User: What chemical problem does this site on the LpdD-like chaperone-like domain-containing protein from Desulfobaculum bizertense pose?

Target: MGNESHFCFFSQKEEFSRGNIDISCFSLGADASVLISGGETPHIGALALASPHPSLANPAEVSSTCSVLALPQHREDQLARSIALRLAAAWNCVVSVACGIHIDAASSEEIQEIQMVVERLVTDAERSR

Starting minibinder: QVEHFMEDKAAGFTLKLEGDELFKVKNTKDKDFWPSFEKQSVDDIPKEFQEEALKIIKDRKNQ

Modelled complex:
Amino acid sequence: MGNESHFCFFSQKEEFSRGNIDISCFSLGADASVLISGGETPHIGALALASPHPSLANPAEVSSTCSVLALPQHREDQLARSIALRLAAAWNCVVSVACGIHIDAASSEEIQEIQMVVERLVTDAERSR
Amino acid sequence: QVEHFMEDKAAGFTLKLEGDELFKVKNTKDKDFWPSFEKQSVDDIPKEFQEEALKIIKDRKNQ
């Protein structure tokens, strides 16, 4: 059935005023790799790698840590971080995130629109597994 | 450059370790595409995270 060493288990796209934002999630054994791209000129602006661990405050819950690499002049590091930490905790596995959403001269309203779209896509991805 | 983050939602914090400086990160779902950073004393976080932060700092110095 799904016997490959990796496969896509969730893929979704949502439109916003300046284009689309796409998420694709791939299984890597017990772990996952996530691609998030969109806007006018998709690229890679940041990478994050997160791992889960039991919460120190409540060992019955899962928390996470991550490391983030960002290209100069790119702001996707905050998005990559947030998604990687969240999904690693939710899925209790190692998660890598490659994130690239580019919009020339985005307004604050357009940035908020991107955030809402990403929130919905990541929420759906979180629930898919 | 590589930034390291530690998050514990049960304890209600997300921390960034940059070099040997620690920052509290506002990690809300609402509207924060760009989180704010507030410098944080290592002495003011839970002891177990103090140990993790110090270990990371030590590992970076050995590179």
């Amino acid at each position: 059935m799904g016997n490959e060493s990796h496969f896509c288990f969730f893929s979704q796209k949502e439109e916003f005023s300046r284009g689309n934002i796409d998420i694709s999630c791939f299984s890597l054994g017990a772990d996952a790799s996530v691609l998030i791209s969109g806007g006018e000129t998709p690229h890679i602006g940041a990478l994050a790698l997160a791992s889960p661990h039991p919460s120190l405050a409540n060992p019955a819950e899962v928390s996470s840590t991550c490391s983030v690499l960002a290209l100069p002049q790119h702001r996707e590091d905050q998005l990559a971080r947030s998604i990687a930490l969240r999904l690693a905790a939710a899925w209790n596995c190692v998660v890598s995130v490659a994130c690239g959403i580019h919009i020339d001269a985005a307004s604050s309203e357009e940035i908020q629109e991107i955030q809402m779209v990403v929130e919905r896509l990541v929420t759906d991805a979180e629930r898919s597994r | 450059q590589v930034e390291h983050f530690m998050e514990d939602k049960a304890a209600g914090f997300t921390l960034k370790l940059e070099g040997d400086e620690l920052f509290k990160v506002k990690n809300t779902k609402d509207k924060d595409f760009w989180p704010s950073f507030e410098k944080q004393s290592v002495d003011d976080i839970p002891k177990e995270f103090q140990e993790e932060a110090l270990k990371i700092i030590k590992d970076r110095k050995n590179q």

Reply: Its strands, helices and loops mix greasy side chains with serines and charged groups, so a binder must cover nonpolar surface without stranding polar atoms. All structures and binding effects here are computed and would need experimental confirmation.

User: The first step makes the binder substitutions F5K, D8S and A10L. What happens?

Reply: It ranks worse. These positions lie in the first strand and following loop, but neither version docks reliably, so contacts offer no explanation.

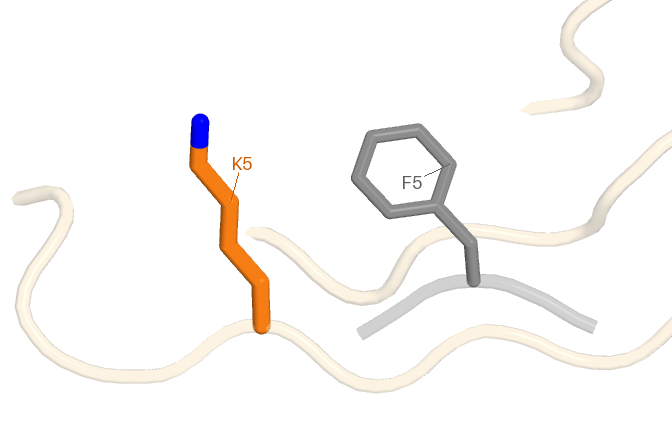
F5K, with the old binder overlaid on the new pose and no target residue close enough to draw; close-ups show old side chains gray, new ones orange and target residues blue. In every panel, a dashed line is a polar contact in that particular model; the text goes by what most predictions agree on, which may be fewer bonds.

User: And E7K, F33L and P35V?

Reply: Predicted affinity is lower. The first and fourth strands change, and the binder's placement remains uncertain.

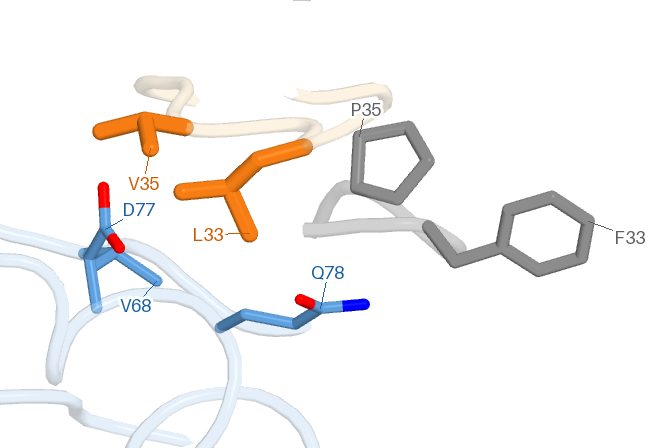
F33L and P35V, old binder overlaid, with target Val68, Asp77 and Gln78.

User: What about F5L, M6N and F37L?

Reply: This is expected to be a weaker binder. The strands lose aromatic and nonpolar bulk, though without a dependable pose the cause is unknown.

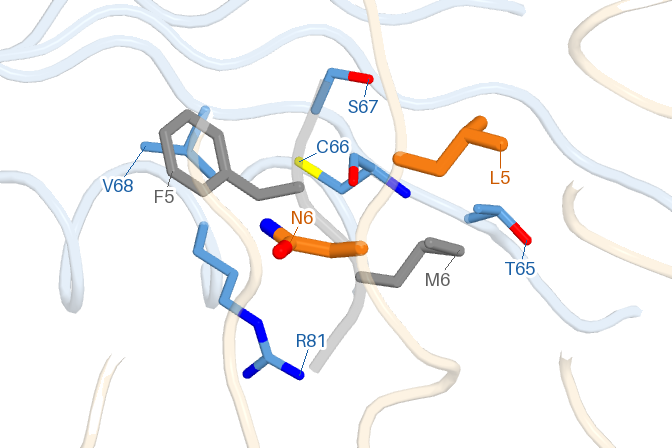
F5L and M6N, old binder overlaid, with target Cys66, Val68 and Arg81.

User: D8R, K29R and F33E?

Reply: Binding is less likely, by the model. The strands' charge pattern changes, but no trustworthy interface emerges.

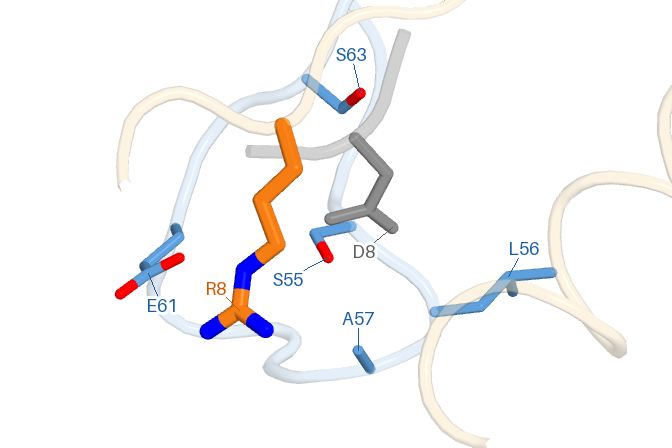
D8R with target Ser55, Leu56 and Ser63.

User: D8A with E48P?

Reply: The pair ranks worse. A strand and the helix each lose an acid, and docking stays unresolved.

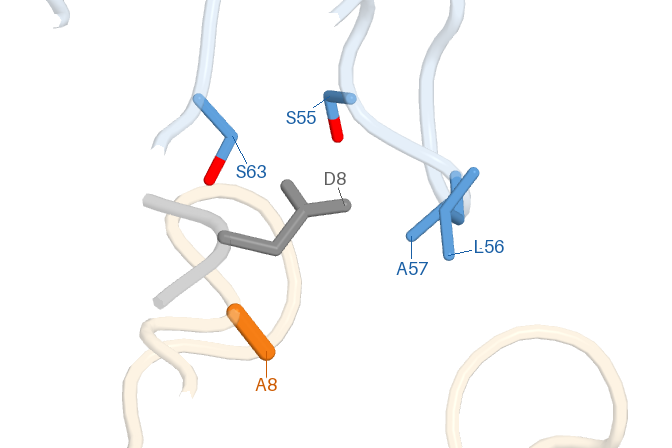
D8A with target Ser55, Leu56 and Ser63.

User: Q1K with K29N?

Reply: The ranking is essentially unchanged after these swaps at the N-terminus and third strand, again without a settled pose. The starting sequence remains the working design.

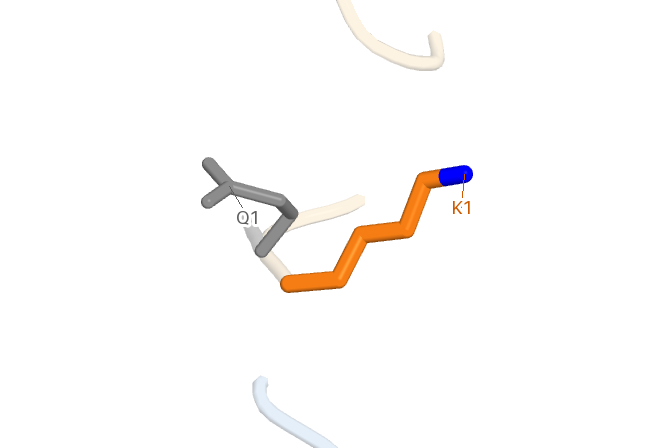
Q1K, with no target residue close enough to draw.

User: Q1Y, D8T and D32Y?

Reply: It is predicted to bind worse. Tyrosines in the loops and threonine in the first strand yield no reliable contacts to interpret.

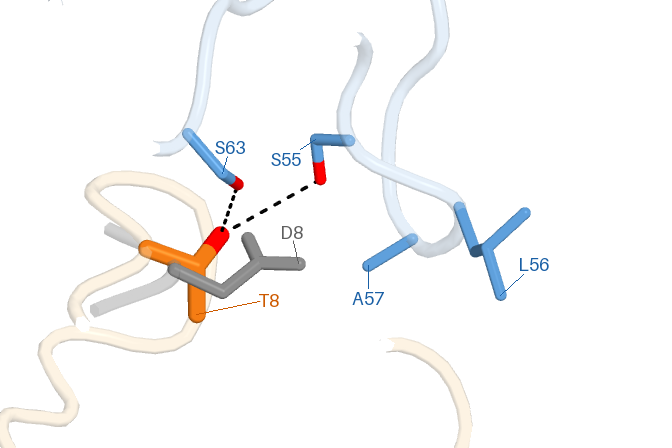
D8T with target Ser55, Leu56 and Ser63.

User: F49Q with E52Q?

Reply: This ranks far better and becomes the working design. The binder now docks convincingly, with both helix glutamines resting against target Leu56. Glutamine can lay its methylenes on a leucine while its neutral amide stays in water, which may suit this loop. The earlier contacts are unknown, and neither substitution can be credited separately.

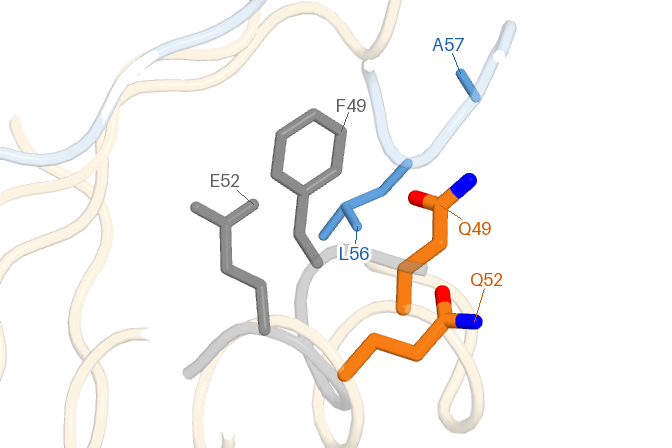
F49Q and E52Q, old binder overlaid, with target Leu56 and Ala57.

User: From there, E7M and F37Y?

Reply: Predicted affinity holds about level, so neither is kept. Binder Met7, like the glutamate, hydrogen-bonds backbone to backbone with target Ser64 and touches Leu85. Binder Tyr37 meets target Gln78 as phenylalanine does. Binder Lys29 loses its hydrogen bond to target Gln115, apparently at little cost.

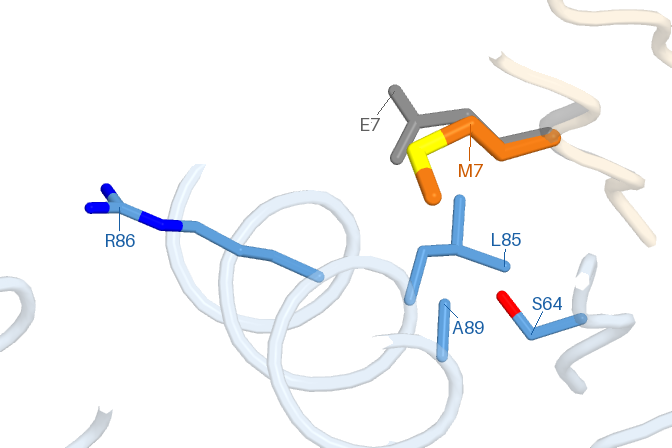
E7M with target Ser64, Leu85 and Arg86.

User: E7K with A10T?

Reply: The model makes this less likely to bind. Binder Lys7 keeps the same contacts, while Thr10 adds target Ala57 to its contact with Glu61. Elsewhere, binder Asn27, Lys29 and Asp30 lose their links to target Arg81, Gln115 and Arg75, respectively. An added positive charge may be unwelcome near target Arg86, though the threonine could also be responsible.

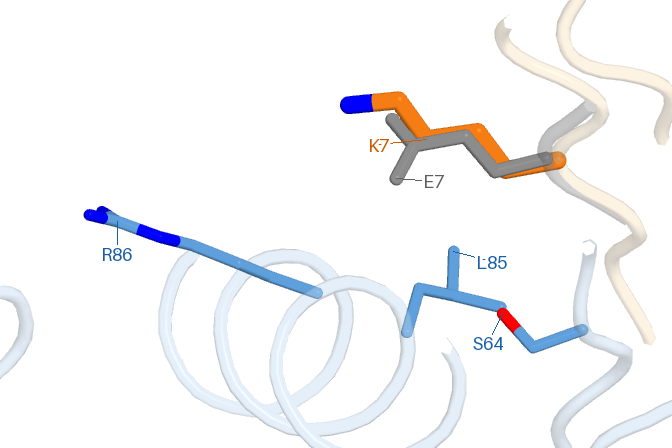
E7K with target Ser64, Leu85 and Arg86.

User: F5A and W34F?

Reply: Predicted affinity is far lower. Binder Phe5 covers target Cys66, Val68 and Arg81; alanine keeps the backbone bond to Cys66 but otherwise touches only Arg81. Binder Trp34 hydrogen-bonds to the backbone of target Arg75 and reaches Ile111. Phenylalanine, lacking the indole NH, loses both and touches Leu79 instead.

The polar links from binder Asn27, Lys29 and Asp30 also disappear. Shrinking both aromatic anchors probably costs more than a new salt bridge from binder Glu3 to target Arg81 repays.

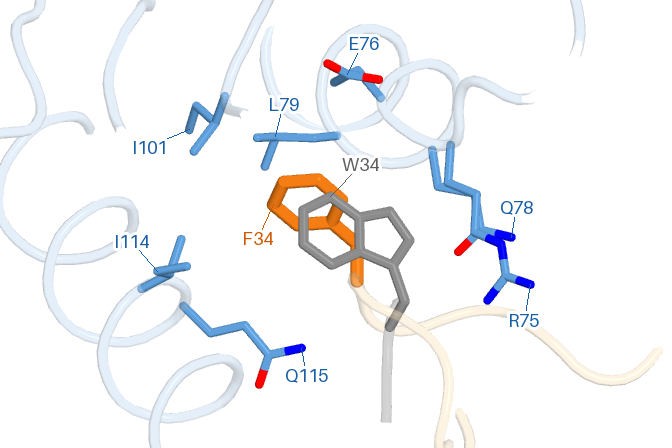
W34F with target Arg75, Glu76 and Leu79.

User: N27K, F33H and A53G?

Reply: The design ranks about the same and is not adopted. Binder position 27 trades a hydrogen bond with target Arg81 for one with Ser82. Binder His33 retains target Ser108 and adds Gln112, but lacks phenylalanine's backbone bond to Gln115. Binder position 53 only grazes target Leu56 either way. Binder Met6 and Phe13 gain contact with that leucine, so gains and losses may cancel.

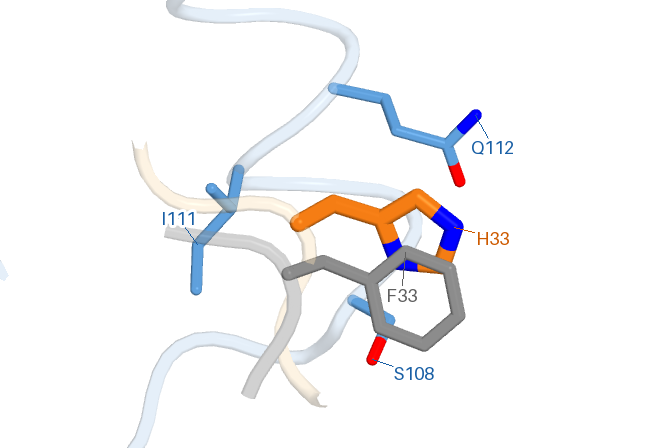
F33H with target Ser108, Ile111 and Gln112.

User: K29Y, W34E and S36E?

Reply: A weaker binder is expected. Binder Tyr29 leans on target Gln115 instead of hydrogen-bonding to it. Neither new glutamate holds a steady contact, although the old Ser36 only brushes target Gln78. Binder Asp30 and Asp32 lose their salt bridges to target Arg75. Removing the tryptophan plausibly unseats this region, since glutamate cannot replace its broad nonpolar face.

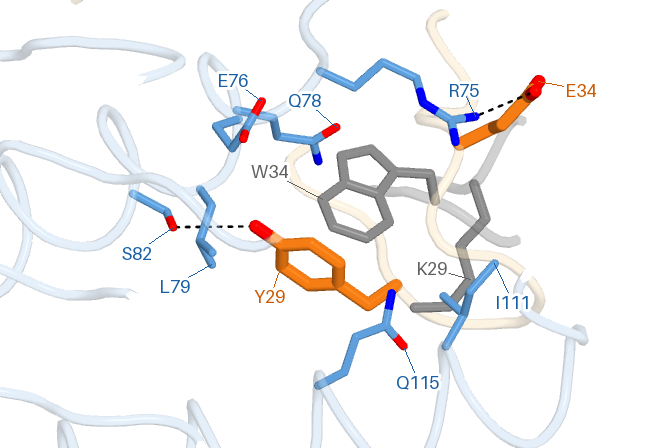
W34E and K29Y with target Arg75, Ile111 and Gln115.

User: D8Y and Q52I?

Reply: It is predicted to bind far worse. Binder Asp8 fits against target Ser55 and Ser63, hydrogen-bonding to Ser55 and the Leu56 backbone. Tyrosine keeps none of this, and although new backbone bonds form nearby, the contact between binder Ala10 and target Glu61 goes. Binder Ile52 still touches target Leu56, so losing the compact hydrogen-bond acceptor is the likelier cause.

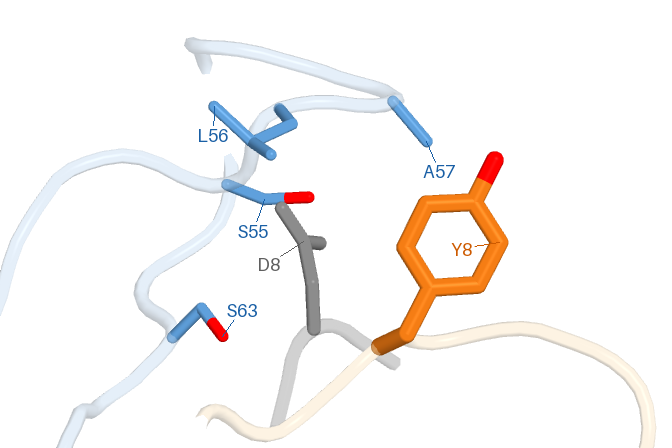
D8Y with target Ser55, Leu56 and Ser63.

User: F5L with F37Y?

Reply: This ranks worse. Binder Leu5 retains target Cys66 and Arg81 but no longer reaches Val68, while binder Tyr37 leaves target Gln78 and only skims Arg81. F37Y is tolerated alongside E7M, which points tentatively to the smaller side chain at position 5.

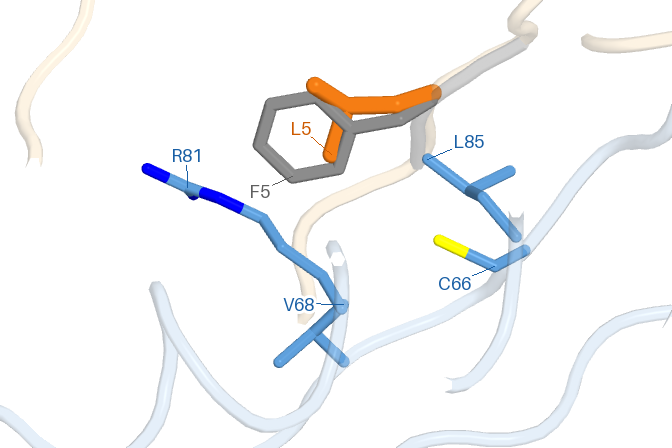
F5L with target Cys66, Val68 and Arg81.

User: H4Y, F37Y and I57L?

Reply: Predicted affinity is higher, and this becomes the working design. Binder Tyr4 lies against target Ser67, replacing histidine's hydrogen bond. Binder Tyr37 keeps target Gln78, and Leu57, like isoleucine, only brushes target Thr65. Binder Ile56 newly contacts Thr65, while the hydrogen bonds to target Gln115 vanish. Closer packing along the target strand may explain the gain, but no substitution is isolated.

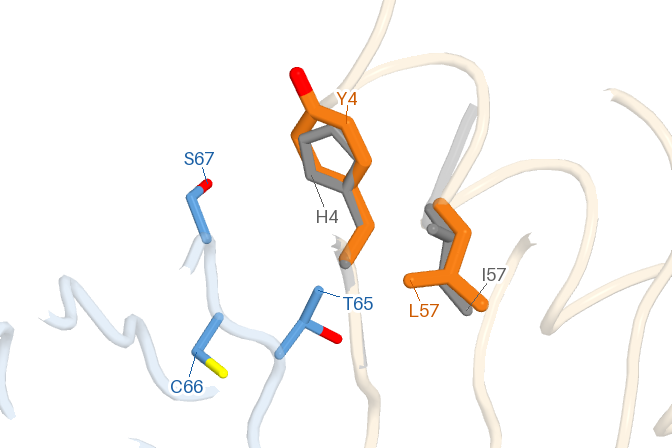
H4Y and I57L with target Thr65, Cys66 and Ser67.

User: Which design is best overall?

Reply: That one, carrying H4Y, F37Y, F49Q, E52Q and I57L. It ranks far better than the start, with a confidently predicted interface.

Final sequence: QVEYFMEDKAAGFTLKLEGDELFKVKNTKDKDFWPSYEKQSVDDIPKEQQEQALKILKDRKNQ

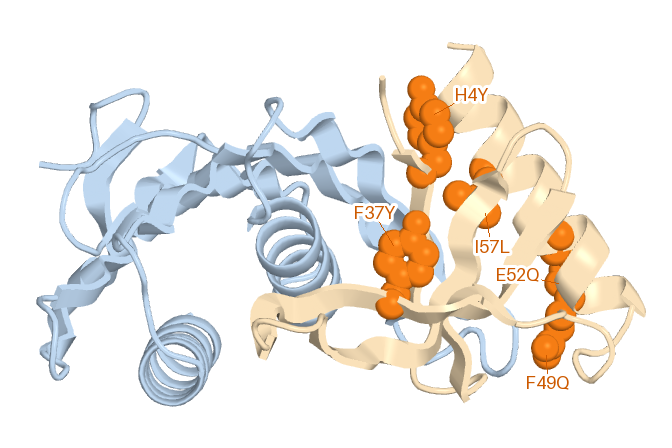
The final complex, target pale blue and binder pale orange, with side chains that differ from the start as orange spheres.

User: So what does this target want?

Reply: The predictions favor a binder strand whose positions 3, 5 and 7 pair with the backbone of target Val68, Cys66 and Ser64. They favor large aromatics at binder Phe5, over target Val68 and Arg81, and at Trp34, against target Arg75, Ile101 and Ile111. Binder Asp8 supplies a small acceptor for the target's Ser55 loop, and Asp30 and Asp32 supply acids for target Arg75.

On the binder helix, neutral Gln49 and Gln52 flank target Leu56, while Arg60 hydrogen-bonds to target Ser51, Ser67 and nearby backbone. Tyrosines fit at binder positions 4 and 37, and hydrogen bonds to target Gln115 appear dispensable.

The predictions argue against shrinking Phe5 or Trp34, replacing Asp8, or putting lysine at binder position 7, though each warning comes from substitutions made in combination.